Biochemist: How does this starting nanobody sit on its target, a 2OG-Fe(II) oxygenase from Pseudomonadota?

Nanobody: QVQLQESGGGLVQPGGSLRLSCAASGTTIRDSIMGWYRQAPGKERELVASITPRDVINYAESVEGRFTISRDNVKNTLYLQMNSLKPEDTAMYYCRDMNTDSWGQGTQVTVSS

Target: MRALAEEAVGGTLSPARIGRGVDQVSAPEQRGDRIRWIDECSGAGRTWLAGCDQLRVHLNRTLMAGLFSFESHFAHYPAGAFYQRHVDAFRGQANRRVSLVAYLNDEWSDADGGQLVLYPTDHPQVRVTPAMGTLVVFLSEDLAHEVLPASRDRYSIAGWFRVNQSSTGRVDPPV

Predicted structure:
């Protein structure tokens, strides 16, 4: 985690976008973070992706899910930045099936703010302090959540396990 | 027990101004991340403005330049000065203490000719 945190702080980040494919737009009033996609160019990135592939296999076994790929990016929320309440995917309409968030912040307390707040249907909300070593995994469909403003810079990794868009009884295309 | 009470809403013409107040008790707003949210009919509640204990301020893009969040630590009161009001600013406005996850009851702002 510390090597990933150093890579996040030292790298160049771009404003985050919302939407899909060619319809993606920058929406700072909705989403205030800056991002950089994680690849295998660094040792920390390779170790991270290998661990997430093991998690993908585990999730497929335990949830009977057809997860075939994983994508993830570093995210930086400057002090005060936030993400409005939203859902990552709609049921049956998105190829992102499982959402993942890993936190990279040393010595974070609840008084610093910056919680991820999850709003499960028919259950009390869940607040997650963005402390290093915390990993959150949830189904992308119908789970609303928000990122609250913090008094200090807040670093994380956001990631998604995906299903094949044509996998509902059709042959997968070559990648 | 944290209590937040909003006031200052009302009916105003486009281009007008209103100042919302949120009186707090059972918490010290100087030490909390405070925010103003709004909810228009048929829409979800959205964060409009926030202020941290270190005076880091953020606004939603739709209100930046027109709204100003502030606080009076002696009176333990949060403010939202709303200028150049537009019909799309019509909503119920809520004060939130984000550290304790406490909400006020809301005050209605209606902008119409």
């Amino acid at each position: 985690m510390r090597a990933l945190a150093e890579e996040a702080v030292g790298g160049t980040l771009s404003p985050a976008r919302i939407g899909r494919g060619v319809d993606q737009v920058s929406a700072p009033e909705q989403r205030g973070d800056r991002i950089r996609w994680i690849d295998e160019c660094s040792g920390a990135g390779r170790t991270w992706l290998a661990g997430c592939d093991q998690l993908r296999v585990h999730l497929n076994r335990t949830l009977m899910a057809g997860l075939f790929s994983f994508e993830s990016h570093f995210a930086h929320y400057p002090a005060g930045a936030f993400y409005q309440r939203h859902v990552d995917a709609f049921r049956g309409q998105a190829n992102r099936r499982v959402s993942l968030v890993a936190y990279l912040n040393d010595e974070w307390s609840d008084a610093d703010g910056g919680q991820l707040v999850l709003y499960p249907t028919d259950h009390p909300q869940v607040r997650v302090t963005p402390a290093m070593g915390t990993l959150v995994v949830f189904l992308s469909e119908d789970l609303a959540h928000e990122v609250l403003p913090a008094s200090r810079d807040r670093y994380s990794i956001a990631g998604w396990f995906r299903v094949n868009q044509s996998s509902t009884g059709r042959v997968d295309p070559p990648v | 027990q944290v209590q937040l009470q909003e006031s200052g809403g009302g009916l105003v013409q486009p281009g007008g101004s209103l100042r919302l107040s949120c009186a707090a008790s059972g918490t010290t707003i100087r030490d909390s991340i405070m925010g103003w949210y709004r909810q228009a009919p048929g829409k979800e509640r959205e964060l409009v403005a926030s202020i941290t204990p270190r005076d880091v301020i953020n606004y939603a893009e739709s209100v930046e330049g027109r709204f100003t969040i502030s606080r009076d630590n002696v009176k333990n009161t949060l403010y939202l000065q709303m200028n150049s009001l537009k019909p799309e600013d019509t909503a119920m406005y809520y004060c939130r203490d984000m550290n304790t996850d406490s909400w006020g009851q809301g005050t209605q702002v209606t902008v119409s000719s």

Structural biologist: Binder I33, L47 and M98 gather around target P149, while CDR2 meets target A79, G80 and S151. In CDR3, R96 forms a salt bridge with target E146, and D101 hydrogen-bonds to target Q125. Numbering is sequential along each chain. All structures and binding outcomes here are computed, not measured.

Biochemist: Would you expect T to A at position 52, in CDR2, to loosen the binder's hold?

Structural biologist: No, the predicted hold is essentially unchanged. Alanine rests against target S151 as threonine does, so a smaller side chain seems sufficient. The starting design remains the parent sequence.

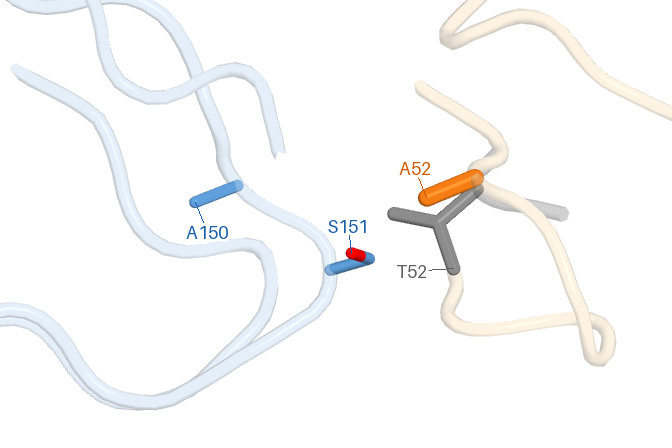
T to A at position 52 beside target A150 and S151, with the old side chain gray, the new one orange and target residues blue. The close-ups each come from a single predicted structure, whose polar contacts are dashed; only those that persist from model to model count as bonds in the text.

Biochemist: Would a candidate with P to I at position 53 and R to K at position 54 bind less well than the parent sequence?

Structural biologist: No, it is predicted to bind better. The old CDR2 residues only graze the target, whereas I53 settles against target A111 and K54 against target S151. Closer contact may explain the gain, though neither edit can be credited alone. Both enter the parent sequence.

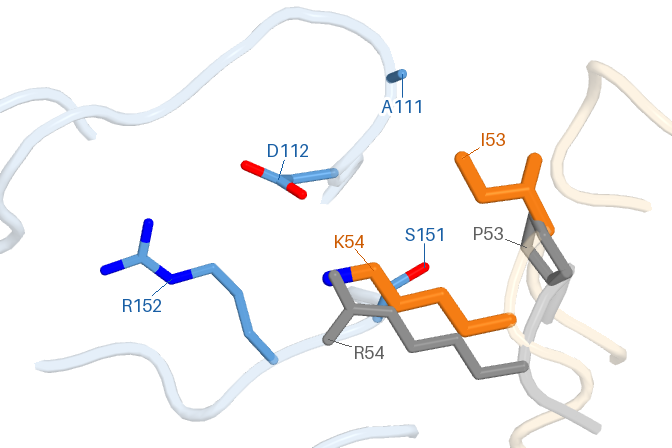
P to I at position 53 and R to K at position 54, near target A111 and S151.

Biochemist: Hypothetically, would D to L at position 101, in CDR3, make binding worse or better?

Structural biologist: Neither, by prediction. Leucine trades the hydrogen bond to target Q125 for packing against target V117, Q125 and R127. Binder Y37 gains a hydrogen bond to target E146, while binder M98 loses its backbone bond to target R127. These changes may cancel, and D101 stays.

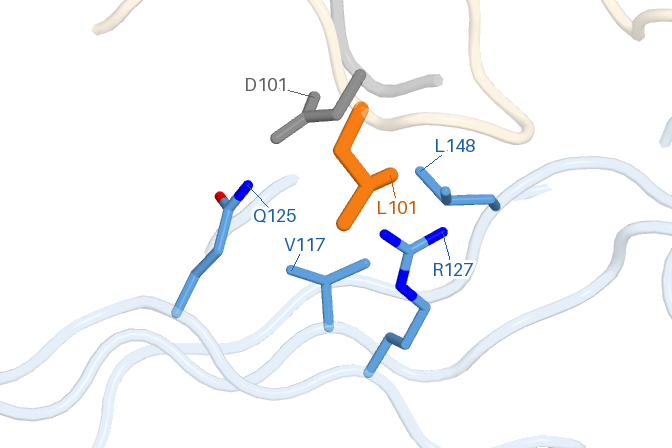
D to L at position 101, with target V117, Q125 and R127.

Biochemist: Should I expect I to F at position 33, in CDR1, to loosen the hold?

Structural biologist: No, the modelled hold is similar. The ring keeps isoleucine's contact with target P149 and reaches target A111, D112, G113 and A150. Touching more surface brings no evident benefit, so the edit is dropped.

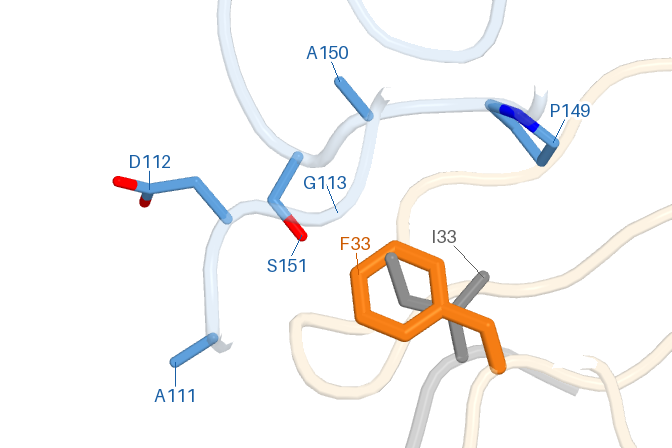
I to F at position 33, with target A111, D112, G113 and P149.

Biochemist: Would I to T at position 53 with V to T at position 56 bind less well?

Structural biologist: No, about as well in the prediction. Binder T53 exchanges contact with target A111 for hydrogen bonding to target S151, and binder T56 still meets target A79. However, binder T52 loses its hydrogen bond to that serine and K54 its packing there, suggesting a mere swap of partners. Neither edit is kept.

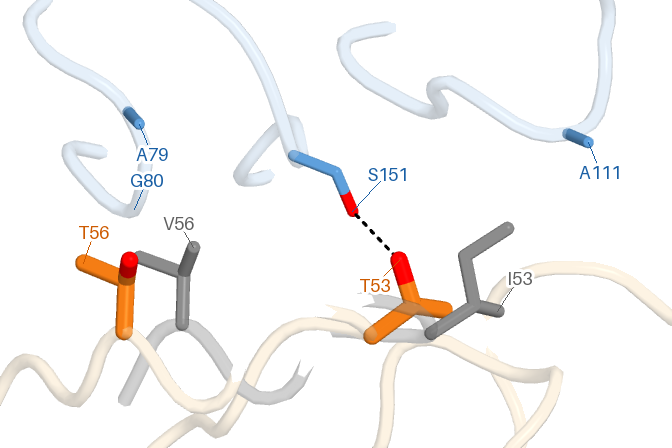
I to T at position 53 and V to T at position 56, near target A79, A111 and S151.

Biochemist: Would M to D at position 98, in CDR3, make this a worse binder or a better one?

Structural biologist: Far worse, as predicted. Methionine lies against target L148 and P149, its backbone bonded to target R127. The candidate has no reliable pose, but burying a charge against that nonpolar patch is plausibly costly. M98 stays.

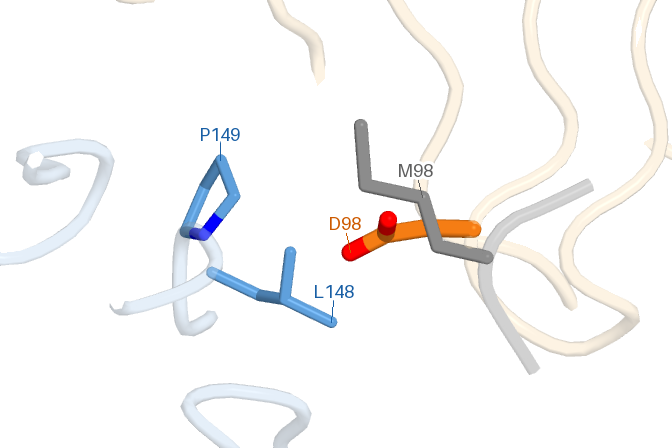
M to D at position 98, with target L148 and P149.

Biochemist: Would you expect T to I at position 52 to loosen the hold?

Structural biologist: Yes, the computed hold loosens greatly. In the parent sequence, T52 touches and hydrogen-bonds to target S151. Isoleucine adds bulk and lacks the hydroxyl, though without a trustworthy pose, crowding is only an inference. The edit is discarded.

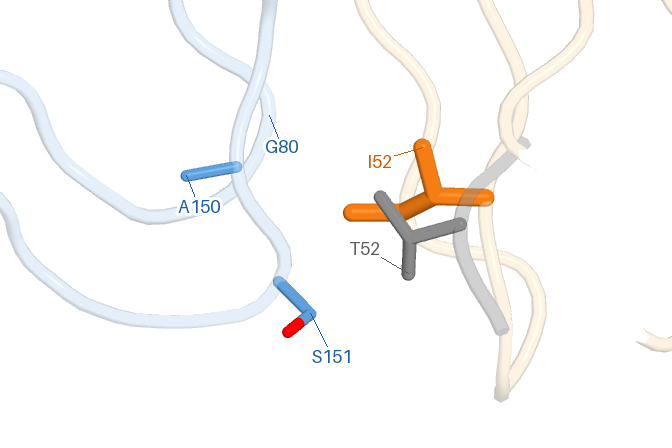
T to I at position 52, with target G80, A150 and S151.

Biochemist: Would the candidate with N to Q at position 99 bind less well?

Structural biologist: No, it is expected to bind about as well. Either amide only skims target D110 and R127 from CDR3. Contacts appear elsewhere, including a hydrogen bond from binder R96 to target Y119, without a net gain. N99 stays.

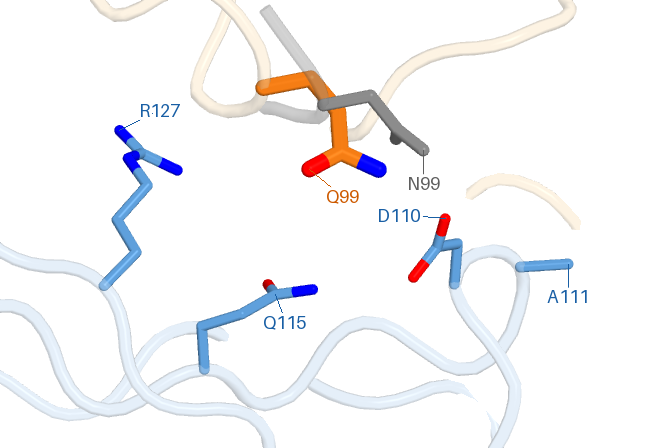
N to Q at position 99, with target D110, Q115 and R127.

Biochemist: Would I to F at position 53 make binding worse or better?

Structural biologist: Much worse, by prediction. Isoleucine fits against target A111, and a rigid aromatic ring may be too large there. This candidate cannot be placed with confidence, so its contacts are unknown. I53 stays.

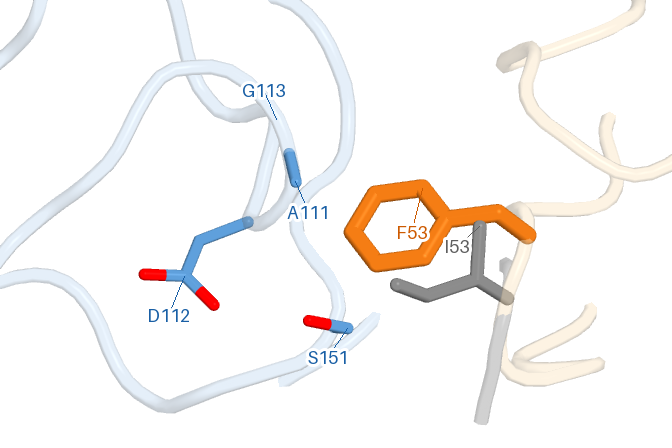
I to F at position 53, with target A111, D112 and G113.

Biochemist: Do you expect T to L at position 52 to loosen the hold?

Structural biologist: Yes, the predicted loss is large. Leucine touches target P149, A150 and S151 but gives up the hydrogen bond to that serine. Binder K54 and V56 also lose their packing against target S151 and A79, as though the bulk displaces CDR2. T52 stays.

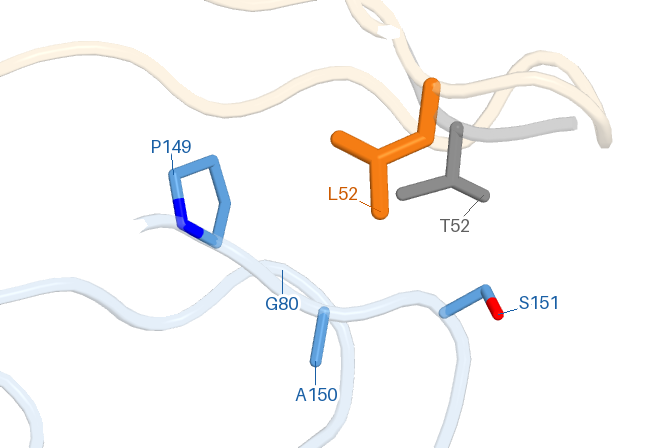
T to L at position 52, with target P149, A150 and S151.

Biochemist: Would N to W at position 99 with D to H at position 101 bind less well than the parent sequence?

Structural biologist: Yes, less well in the model. Tryptophan makes fuller contact than asparagine, against target D110, Q115 and R127, and gains a backbone bond to that arginine while binder M98 loses its own. Histidine meets target V117 and Q125 without aspartate's hydrogen bond. Either edit could be responsible, and neither is kept.

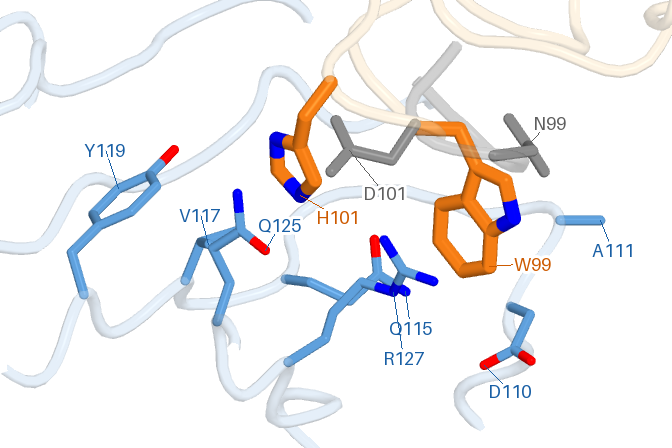
N to W at position 99 and D to H at position 101, near target D110, Q115, Q125 and R127.

Biochemist: Hypothetically, is D to R at position 101 worse for binding or better?

Structural biologist: Far worse, as computed. The binder adopts a different pose, with arginine forming salt bridges to target E40 and D53 in place of the bond to target Q125. These apparently cannot compensate for leaving the original arrangement. D101 stays.

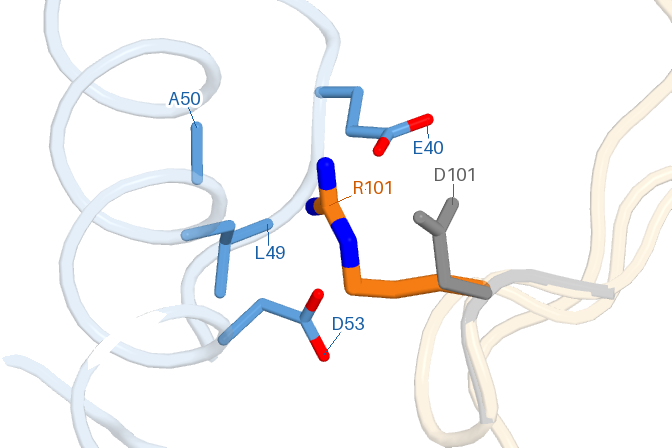
D to R at position 101 near target E40 and D53, with the old binder laid onto the new pose.

Biochemist: Would you expect T to N at position 52 with D to G at position 101 to loosen the hold?

Structural biologist: Yes, the modelled hold weakens sharply. The edits replace the side chains that hydrogen-bond to target S151 and Q125, and no dependable pose emerges. Their effects cannot be separated, and both are dropped.

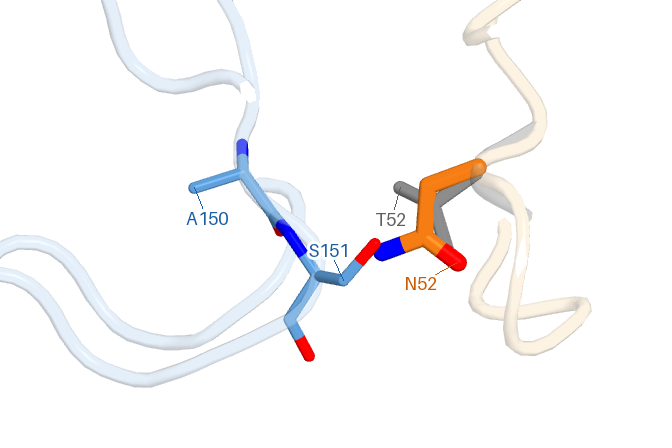
T to N at position 52 near target A150 and S151, with the candidate laid onto the earlier design's pose.

Biochemist: Would the candidate with N to G at position 58, in CDR2, bind less well?

Structural biologist: No, it is predicted to bind better. Asparagine touches target G80 and hydrogen-bonds to its backbone, whereas glycine hardly reaches it. The contacts do not explain the gain. G58 joins the parent sequence.

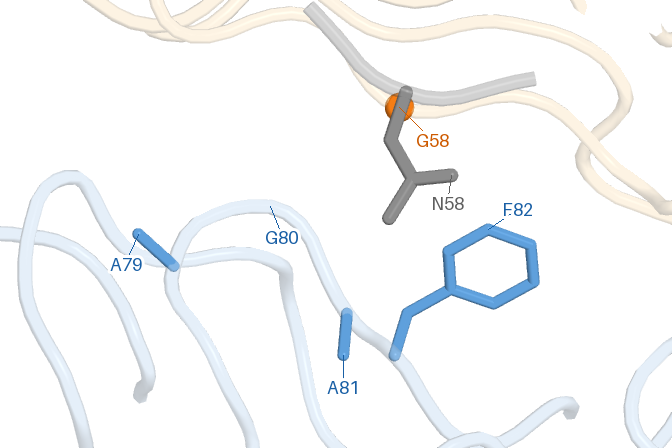
N to G at position 58, with target G80 and F82.

Biochemist: Would I to M at position 33 make binding worse or better?

Structural biologist: Better, by prediction. Isoleucine touches target G113 in this parent sequence, while methionine lies along target L148 and P149. Its flexible, unbranched chain may suit that nonpolar patch, even though binder I53 loses its packing against target A111. Binder E46 also no longer sits near the like charge of target E29, which may help. M33 is kept.

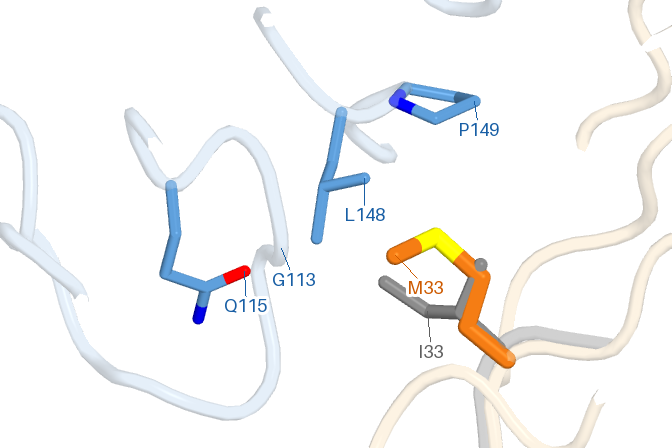
I to M at position 33, with target G113, L148 and P149.

Biochemist: Which design is best overall?

Structural biologist: The one carrying M33, I53, K54 and G58. It is predicted to bind far better than the start, with moderate confidence in its interface.

Its sequence is: QVQLQESGGGLVQPGGSLRLSCAASGTTIRDSMMGWYRQAPGKERELVASITIKDVIGYAESVEGRFTISRDNVKNTLYLQMNSLKPEDTAMYYCRDMNTDSWGQGTQVTVSS

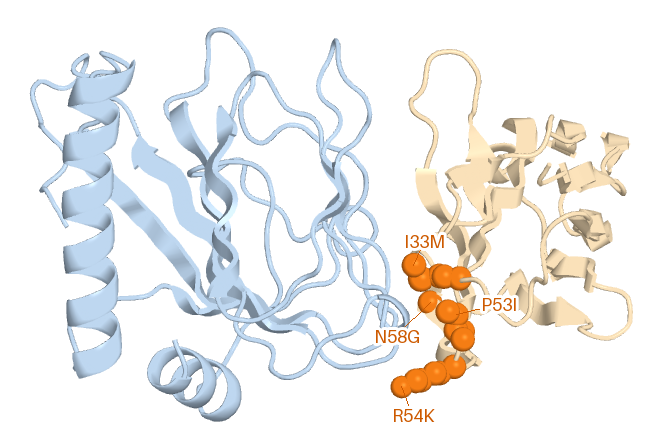
The final complex, with the target pale blue, the binder pale orange and side chains that differ from the start as orange spheres.

Biochemist: What does this target want from a binder?

Structural biologist: The predictions favor nonpolar side chains around target P149, supplied by binder M33, L47 and M98. In CDR2, they favor a small residue at 52 beside target S151, glycine at 58, and I53 together with K54, which finally forms a salt bridge to target D112. In CDR3, R96 pairs with target E146, though no edit tests it, and position 101 accepts aspartate or leucine beside target Q125.

They argue against aspartate at binder position 98, isoleucine or leucine at 52, phenylalanine at 53, arginine at 101, and the pairs W99 with H101 and N52 with G101. Extra contacts alone are a poor guide, since a larger side chain can touch more of the target while costing its neighbors their fit.